# Designing an antibody against Staphylococcus aureus ArcR

Target, the HTH crp-type domain of the transcriptional regulator ArcR: KFAKDRIIKLLCHLCQTVGYDQDEFYEIKQFLTIQLMSDMAGISRETAGHIIHELKDEKLVVKDHKNWLVSKHL

Starting antibody Fv (heavy chain HC and light chain LC, each numbered sequentially): VH: EVQLVESGGGLVQPGGSLRLSCAASGFRFYIYDMNWVRQAPGKGLEWVGQIEDKDDGYTTHYAESVKGRFTISRDDSKNSLYLQMNSLKTEDTAVYYCARSSAVGGRGMNYWGQGTTVTVSS VL: DIVMTQTPLSLSVTPGQPASISCKSSQSLVDSKGKKRLNWVLQKPGQSPQRLIYEASKRDSGVPDRFSGSGSGTDFTLKISRVEAEDVGVYYCMQTLSLYTFGQGTKLEIK

Computed backbone of the complex, before any changes:
């Protein structure tokens, strides 16, 4: 629960700082992996992976080749 | 800018077939569930069917009034949605709209095309 | 299947006056996460439909705040606090809980 909030806050921060407007999403073009997200959010890689999978299932995030799309409704 | 442009409408006799197309641009088409919605002359809106995105297996859903006669398909490489209409009936006469569902489920359709007219008449 | 019933089917309003449209569903539109799966859609004369409100009360981008949606369960309402000339058209409620189903539509006219 706290871990999910941390990932969400991280993604929102990235959208604000480096996100490109793509309709319903912000596009993050910078190199970003689940490992990096886990390191930046201070949680295990396994926990970050589960959270990202959950967010993908809801279409709140999408992995588009090398880039991440993050819903404006996150 | 998000655009959806339908084409392929026309006059056809009962029992005939027609294929509608919808060209999408301005967004990542493959992410979205896509819909067909129709409106008979002077009548309200009727949802016809939906095709889900690739990650959900391109699963299709249809209104009961068109099941077995209409087939929805998509080609993500061409950013295109299709409606194959077979065994057409006069009650299928309508303007047909292409509509994009919001990416987050349960929020309805947030973009609509201009529509293409199908007339089924003897 | 979910049946959507709108009242009234036609509404004639003096400019500047409020308008209210009711929508009732045959079953609750509140999903397992508590989200209210009801949209309001407007079709202006000669135009394609456009979404106004999703999740019963959330206005789409660019929709004026004189439009407000409310309700829960099976009863939903769209209110326009001060009707303007550009508000004419047909308003549909649409359930989004299980695929999509429209109500019959409510035609709003200026008298």
């Amino acid at each position: 629960k706290f871990a999910k909030d941390r990932i969400i806050k991280l993604l929102c921060h990235l959208c604000q700082t480096v996100g490109y407007d793509q309709d319903e999403f912000y596009e993050i073009k910078q190199f970003l992996t689940i490992q990096l997200m886990s390191d930046m959010a201070g949680i295990s890689r396994e926990t970050a992976g589960h959270i990202i999978h959950e967010l993908k299932d809801e279409k709140l995030v999408v992995k588009d080749h090398k880039n991440w799309l993050v819903s404006k409704h996150l | 800018e998000v655009q959806l442009v339908e084409s392929g409408g026309g006059l056809v006799q009962p029992g005939g077939s027609l294929r509608l197309s919808c060209a999408a641009s301005g967004f990542r088409f493959y992410i979205y569930d896509m819909n067909w919605v129709r409106q008979a002359p002077g009548k309200g809106l009727e949802w016809v069917g939906q095709i889900e995105d690739k990650d959900d297996g391109y699963t299709t859903h249809y209104a009961e009034s068109v099941k077995g006669r209409f087939t929805i398909s998509r080609d993500d490489s061409k950013n295109s949605l299709y409606l194959q209409m077979n065994s057409l009936k006069t009650e299928d006469t309508a303007v047909y709209y292409c509509a994009r569902s919001s990416a987050v489920g349960g929020r309805g359709m947030n973009y609509w095309g201009q529509g293409t007219t199908v007339t089924v008449s003897s | 299947d979910i049946v959507m019933t709108q009242t009234p089917l036609s509404l004639s309003v003096t400019p500047g006056q409020p308008a209210s449209i009711s929508c009732k569903s045959s079953q609750s539109l509140v999903d397992s996460k508590g989200k209210k799966r009801l949209n309001w859609v407007l079709q202006k004369p000669g135009q394609s439909p456009q979404r106004l409100i999703y999740e019963a009360s959330k206005r789409d981008s660019g929709v004026p705040d004189r439009f407000s949606g409310s309700g829960s369960g099976t009863d939903f309402t769209l209110k326009i606090s001060r009707v303007e000339a550009e508000d004419v058209g047909v308003y549909y409620c649409m359930q989004t809980l299980s695929l999509y189903t429209f109500g019959q539509g409510t035609k709003l006219e200026i008298k």

All structures and binding effects here are computed, and none has been tested experimentally.

## Variant 1

HC Ile31 (CDR-H1) rests against target Phe25 and Val62, HC Asp53 (CDR-H2) salt-bridges target Lys59, and HC Ser102 (CDR-H3) hydrogen-bonds to target Glu24. What affinity change is expected from isoleucine 31 to leucine, aspartate 53 to tryptophan and serine 102 to threonine?

Result: A large predicted increase. This becomes the working design.

HC Leu31 meets target Leu69 and makes a backbone hydrogen bond to Lys59. HC Trp53 covers target Lys59 and Val62, while HC Thr102 grazes Glu24. Burying more nonpolar surface may help, but no single mutation can take credit.

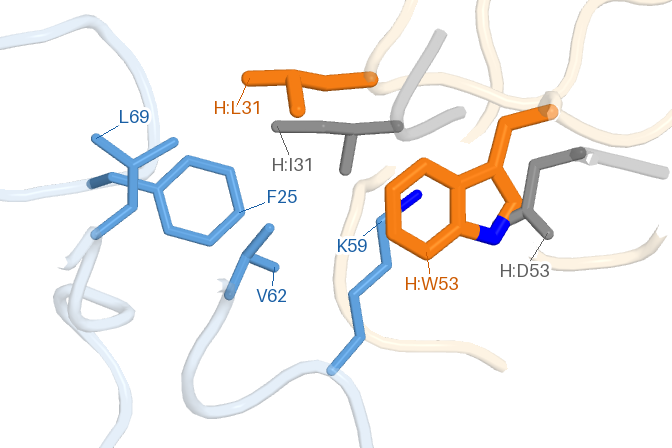
HC isoleucine 31 to leucine and aspartate 53 to tryptophan, old side chains gray and new orange, with target Phe25, Lys59, Val62 and Leu69 blue. Throughout, dashed lines are the polar contacts of just the one model drawn; the text goes by what most predictions agree on, which may be fewer bonds.

## Variant 2

HC Tyr32 (CDR-H1) lies against target Glu24, and HC Arg107 (CDR-H3) touches and hydrogen-bonds to target His73. Tyrosine 32 to lysine with arginine 107 to leucine: good or bad for binding?

Result: Neither, really. Predicted binding holds steady, and the working design stays.

HC Lys32 salt-bridges target Asp23 and Glu24, and HC Leu107 still touches His73. Contacts lost by HC Leu31 and HC Asn110 may offset the new bridges.

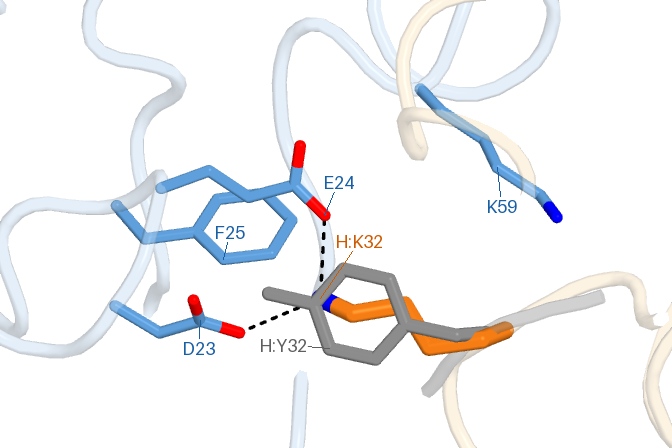
HC tyrosine 32 to lysine, with target Asp23 and Glu24.

## Variant 3

HC Leu31 contacts target Lys59 and Leu69, and LC Lys33 (CDR-L1) salt-bridges target Glu58. What do leucine 31 to isoleucine and lysine 33 to serine do to binding?

Result: Modelled binding weakens, so neither is kept.

HC Ile31 shifts to target Phe25, keeping its backbone bond, while LC Ser33 finds no lasting partner. The missing salt bridge may contribute.

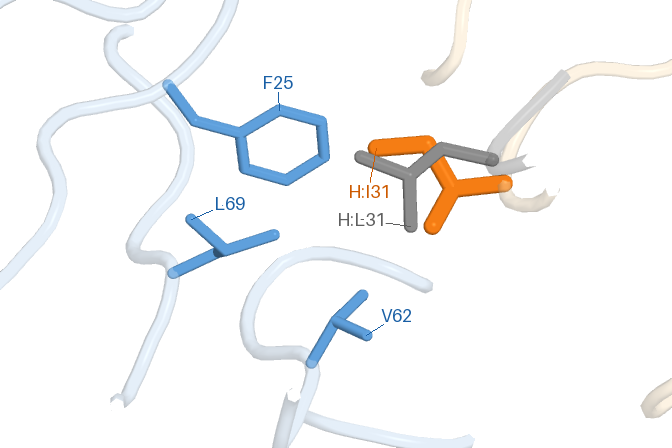
HC leucine 31 to isoleucine, with target Phe25, Val62 and Leu69.

## Variant 4

HC Arg107 still bonds to target His73, and LC Lys33 to target Glu58. How should affinity respond to arginine 107 to leucine with lysine 33 to histidine?

Result: With a predicted increase. This is the new working design.

HC Leu107 and framework residue LC Tyr54 both lie against target His73, while LC His33 only brushes Glu58. Less polar surroundings may suit the target's histidine ring, although the same leucine brings no net gain in variant 2.

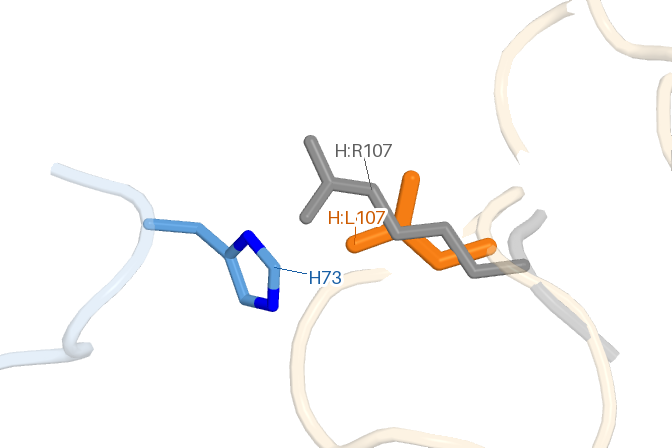
HC arginine 107 to leucine, with target His73.

## Variant 5

HC Trp53 covers target Lys59 and Val62, HC Leu107 touches target His73, and LC Asp31 (CDR-L1) has no stable contact. Are tryptophan 53 to aspartate, leucine 107 to tyrosine and aspartate 31 to serine a good or bad idea?

Result: A bad idea; predicted binding drops, and they are discarded.

HC Asp53 salt-bridges target Lys59 but leaves Val62, HC Tyr107 keeps the histidine contact, and LC Ser31 stays unengaged. Lost packing may matter, but the cause is not isolated.

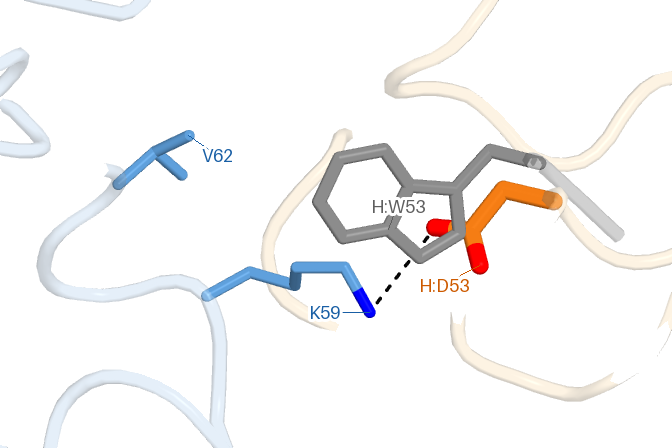
HC tryptophan 53 to aspartate, with target Lys59 and Val62.

## Variant 6

In CDR-H3, HC Thr102 touches target Glu24, while HC Ala103 bonds to it through the backbone and meets target Phe25. What follows from threonine 102 to tyrosine and alanine 103 to tyrosine?

Result: Computed binding becomes much weaker. Neither is kept.

Both tyrosines hydrogen-bond to target Lys59 and abandon Glu24. The bulky rings probably pull the loop away from that anchor.

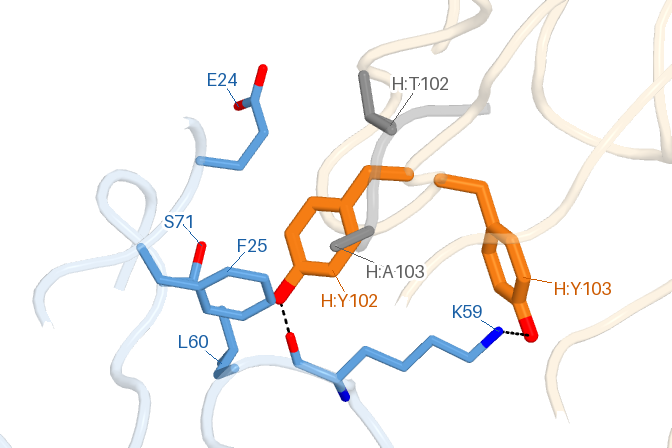
HC threonine 102 to tyrosine and alanine 103 to tyrosine, with target Glu24, Phe25 and Lys59.

## Variant 7

HC Leu31 touches target Leu69, HC Trp53 target Lys59 and Val62, and HC Thr102 target Glu24. What affinity change is expected from leucine 31 to isoleucine, tryptophan 53 to aspartate and threonine 102 to serine?

Result: None to speak of is predicted. The working design stays.

HC Ile31 meets target Phe25, Lys59 and Val62, HC Asp53 regains its salt bridge, and HC Ser102 skims target Glu24. This undoes variant 1 without erasing its gain, which the contacts do not explain.

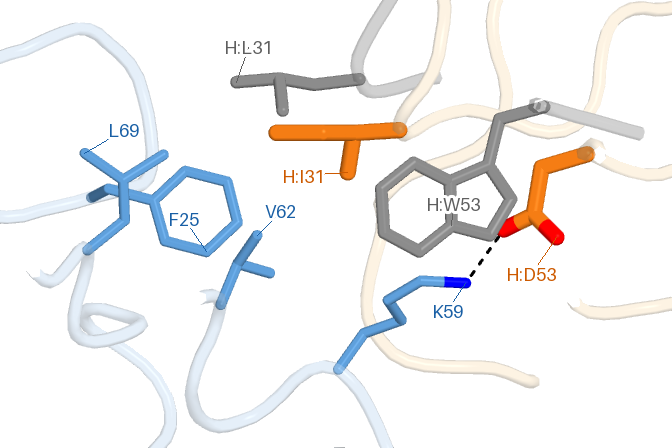
HC leucine 31 to isoleucine and tryptophan 53 to aspartate, with target Phe25, Lys59 and Val62.

## Variant 8

HC Val104 (CDR-H3) leans on target His73. Valine 104 to leucine: good idea or bad?

Result: Bad; predicted binding drops sharply, so valine stays.

HC Leu104 leaves target His73 for Phe25, Lys59, Val62 and Leu69 through Ser71, while HC Tyr32 and HC Trp53 lose contacts. The longer side chain seems to find a new site at their expense.

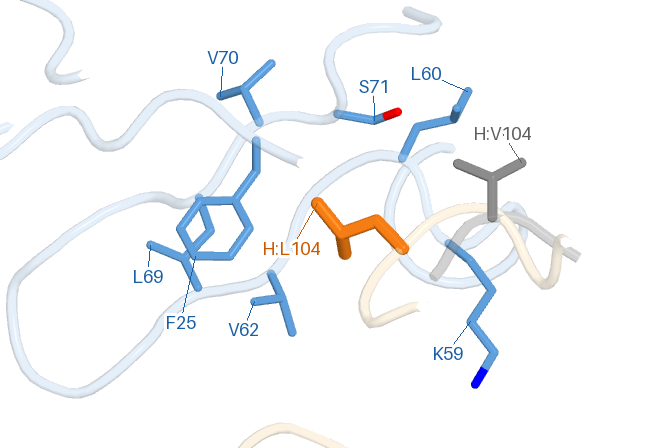
HC valine 104 to leucine, with target Phe25, Lys59, Val62 and Leu69.

## Variant 9

HC Ala103 sits against target Phe25, its backbone bonded to target Glu24. What consequence does alanine 103 to valine have?

Result: Modelled binding becomes weaker, so alanine stays.

HC Val103 keeps both interactions, but HC Leu31 loses target Leu69 and HC Tyr32 loses target Asp23 and Glu24. Even modest bulk here appears to unsettle CDR-H1.

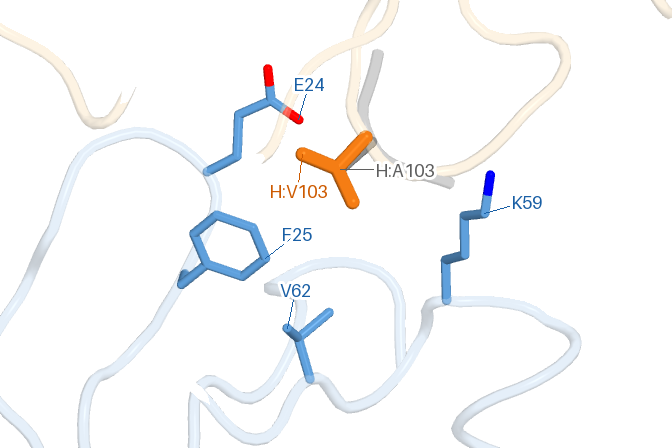
HC alanine 103 to valine, with target Glu24 and Phe25.

## Variant 10

HC Arg28 (CDR-H1) salt-bridges target Glu27 and Asp64 and touches Gln22; HC Glu52 (CDR-H2) has no regular partner. What affinity change would you expect from arginine 28 to asparagine and glutamate 52 to glutamine?

Result: A large predicted decrease. Both are dropped.

HC Asn28 scarcely reaches target Gln22, and HC Gln52 remains unengaged. The likely cause is that short, neutral asparagine cannot replace the salt bridges.

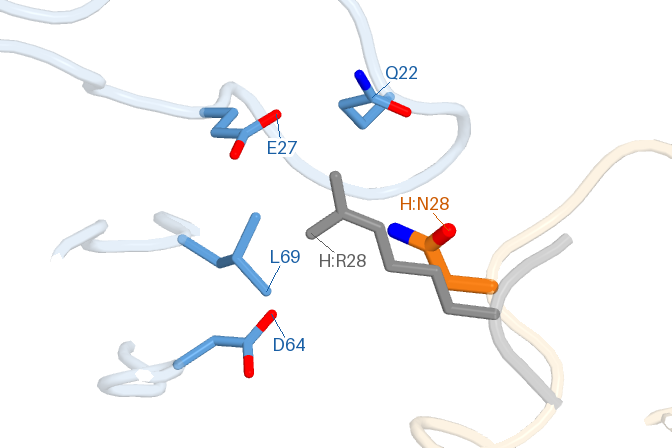
HC arginine 28 to asparagine, with target Gln22, Glu27 and Asp64.

## Variant 11

In CDR-H1, HC Tyr30 hydrogen-bonds to target Asp64, HC Leu31 touches target Leu69, and HC Tyr32 engages target Asp23 and Glu24. Do tyrosine 30 to lysine, leucine 31 to methionine and tyrosine 32 to lysine help or hurt?

Result: They hurt; predicted binding falls steeply, and none is kept.

The lysines salt-bridge those same acids, and HC Met31 spreads across target Phe25, Val62, Asp64 and Leu69. Charge pairing may not repay the cost of shedding water and losing the rings' packing.

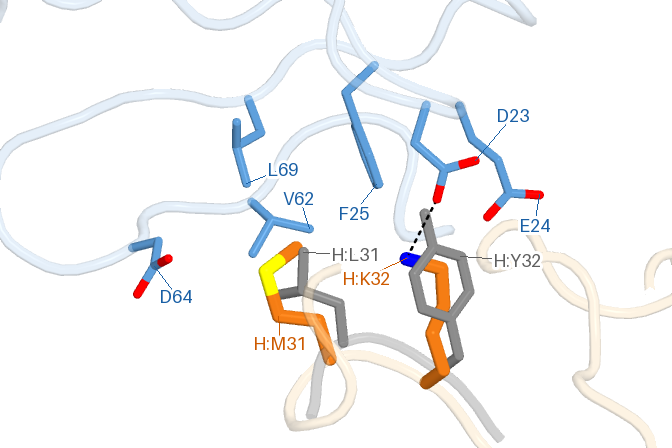
HC leucine 31 to methionine and tyrosine 32 to lysine, with target Asp23, Glu24, Phe25 and Leu69.

## Variant 12

HC Leu31 touches target Leu69, HC Tyr58 (CDR-H2) lacks a stable contact, and HC Gly105 (CDR-H3) grazes target Glu58. How do leucine 31 to isoleucine, tyrosine 58 to glycine and glycine 105 to proline affect binding?

Result: Computed binding becomes far weaker. All are discarded.

HC Ile31 moves to target Phe25, HC Gly58 stays unengaged, and HC Pro105 brushes target Glu58 and Lys59. These contacts explain little; altered loop flexibility is one possibility.

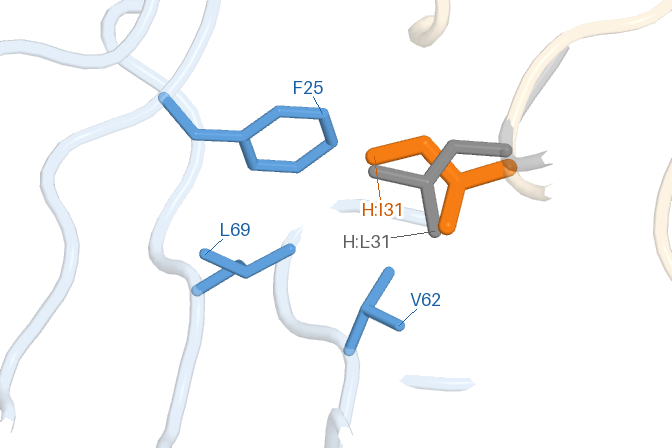
HC leucine 31 to isoleucine, with target Phe25, Val62 and Leu69.

## Variant 13

HC Tyr30 holds target Asp64, and HC Tyr32 holds target Asp23 and Glu24. What affinity change is expected from tyrosine 30 to lysine and tyrosine 32 to glutamine?

Result: A large predicted decrease. Both tyrosines stay.

The binding position is too uncertain to describe new contacts. Together with variant 11, this suggests that replacing both rings is costly.

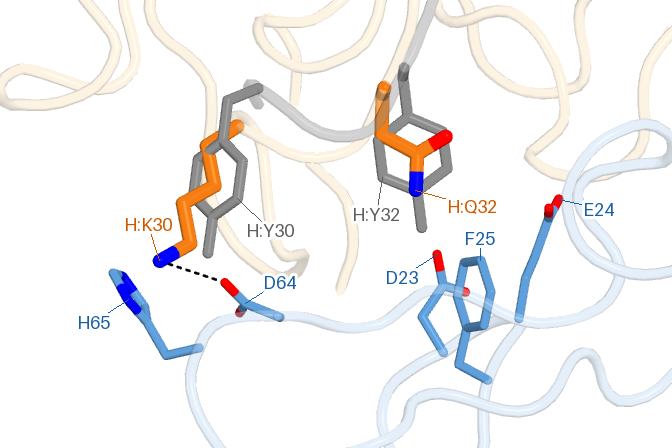
HC tyrosine 30 to lysine and tyrosine 32 to glutamine, with target Asp23, Glu24 and Asp64.

## Variant 14

HC Trp53 covers target Lys59 and Val62, and HC Thr102 touches target Glu24. Tryptophan 53 to aspartate with threonine 102 to proline: good idea or bad?

Result: Bad; modelled binding drops greatly, and neither is kept.

HC Asp53 salt-bridges target Lys59, and HC Pro102 still touches Glu24. Since variant 7 tolerates the aspartate, proline's backbone constraint is the likelier culprit.

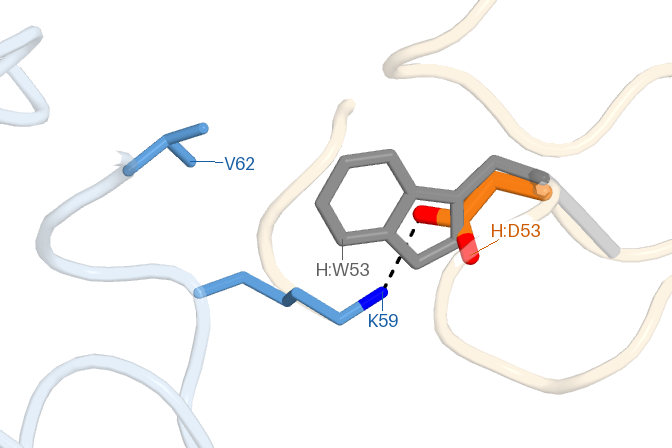
HC tryptophan 53 to aspartate, with target Lys59 and Val62.

## Variant 15

HC Gly105 makes only glancing contact with Glu58, on a target helix. What consequence does glycine 105 to lysine have?

Result: Predicted binding becomes stronger, making this the working design.

HC Lys105 lies along target Glu58, and their backbones hydrogen-bond. These gains apparently outweigh repulsion from nearby target Lys59.

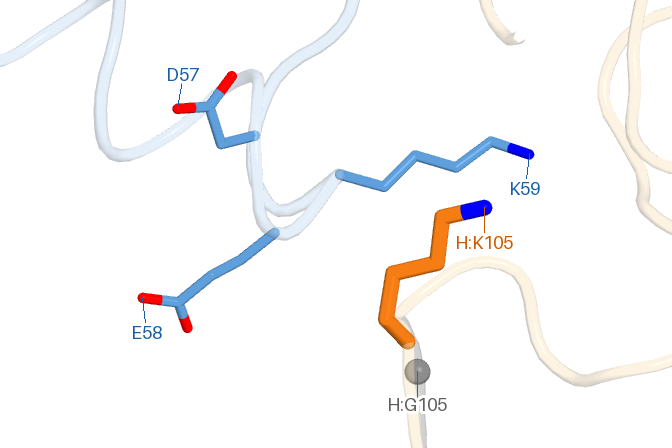
HC glycine 105 to lysine, with target Asp57, Glu58 and Lys59.

## Variant 16

HC Arg100 (CDR-H3) salt-bridges Asp23 and Glu24 in a target loop. What affinity change is expected from arginine 100 to tyrosine?

Result: A large computed decrease. Arginine stays.

HC Tyr100 makes no lasting contact, and HC Arg28 trades target Asp64 for Asp23. This lone mutation suggests that the acidic loop needs a positive partner here.

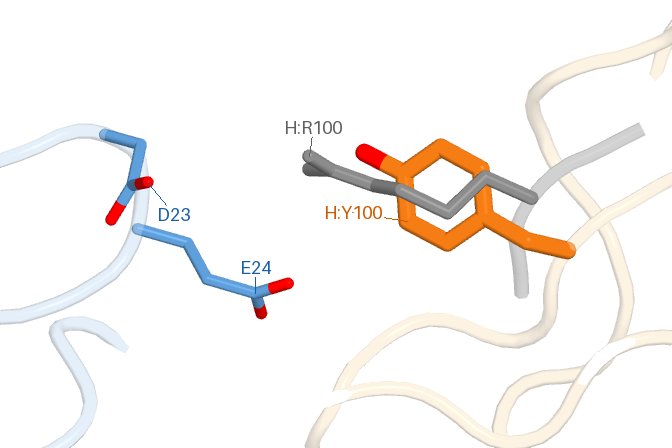
HC arginine 100 to tyrosine, with target Asp23 and Glu24.

## Variant 17

HC Arg28 bridges target Glu27 and Asp64, HC Trp53 covers target Lys59 and Val62, and LC Tyr54 touches target His73. Are arginine 28 to asparagine, tryptophan 53 to tyrosine and tyrosine 54 to glutamine good or bad for binding?

Result: Bad; predicted binding falls sharply, and none is kept.

HC Asn28 loses the bridges, HC Tyr53 keeps only target Lys59, and LC Gln54 hardly reaches target His73. As in variant 10, losing the arginine probably contributes.

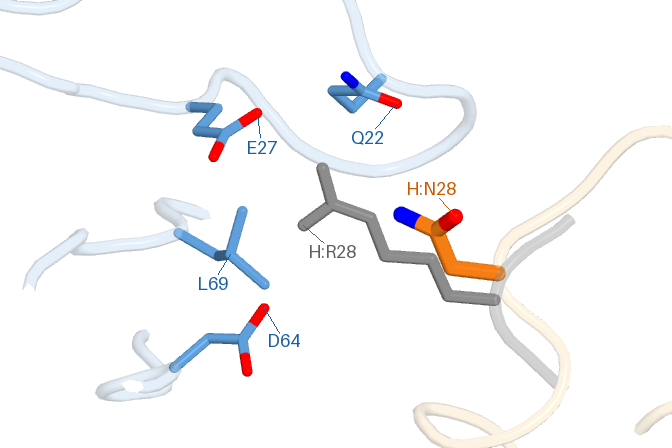
HC arginine 28 to asparagine, with target Gln22, Glu27 and Asp64.

## What the predictions favor

The best design is variant 15, which also carries the mutations of variants 1 and 4 and is predicted to bind far better than the start.

Final sequence: VH: EVQLVESGGGLVQPGGSLRLSCAASGFRFYLYDMNWVRQAPGKGLEWVGQIEWKDDGYTTHYAESVKGRFTISRDDSKNSLYLQMNSLKTEDTAVYYCARSTAVKGLGMNYWGQGTTVTVSS VL: DIVMTQTPLSLSVTPGQPASISCKSSQSLVDSHGKKRLNWVLQKPGQSPQRLIYEASKRDSGVPDRFSGSGSGTDFTLKISRVEAEDVGVYYCMQTLSLYTFGQGTKLEIK

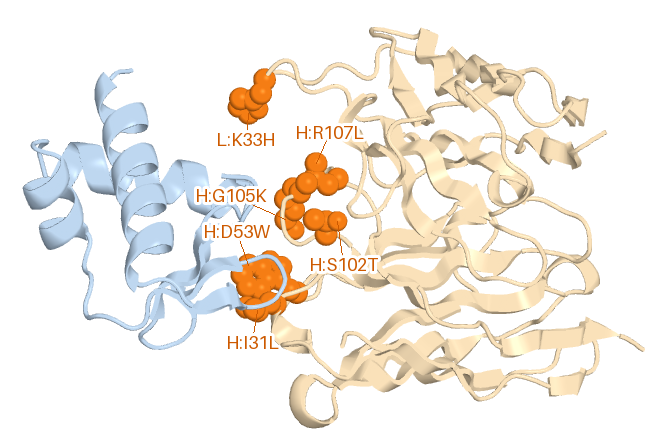
The final complex, with the target pale blue, the binder pale orange and side chains that differ from the start as orange spheres.

The predictions favor arginines facing the target's acids: HC Arg100 at Asp23 and Glu24, and HC Arg28 at Glu27 and Asp64. Nearby, they favor HC Tyr30 and HC Tyr32, which both pack and hydrogen-bond; variants with lysine there bring no gain.

In CDR-H3, they favor compact side chains (HC Thr102, Ala103 and Val104), followed by HC Lys105 against target Glu58. Nonpolar or aromatic residues complete the fit: HC Leu107 and LC Tyr54 at target His73, HC Leu31 at target Leu69, and HC Trp53 at target Lys59 and Val62, though variant 7 suggests the last two are replaceable.

The models argue against removing either arginine, replacing both CDR-H1 tyrosines, enlarging HC 103 or 104 and, less certainly, placing proline at HC 102 or 105.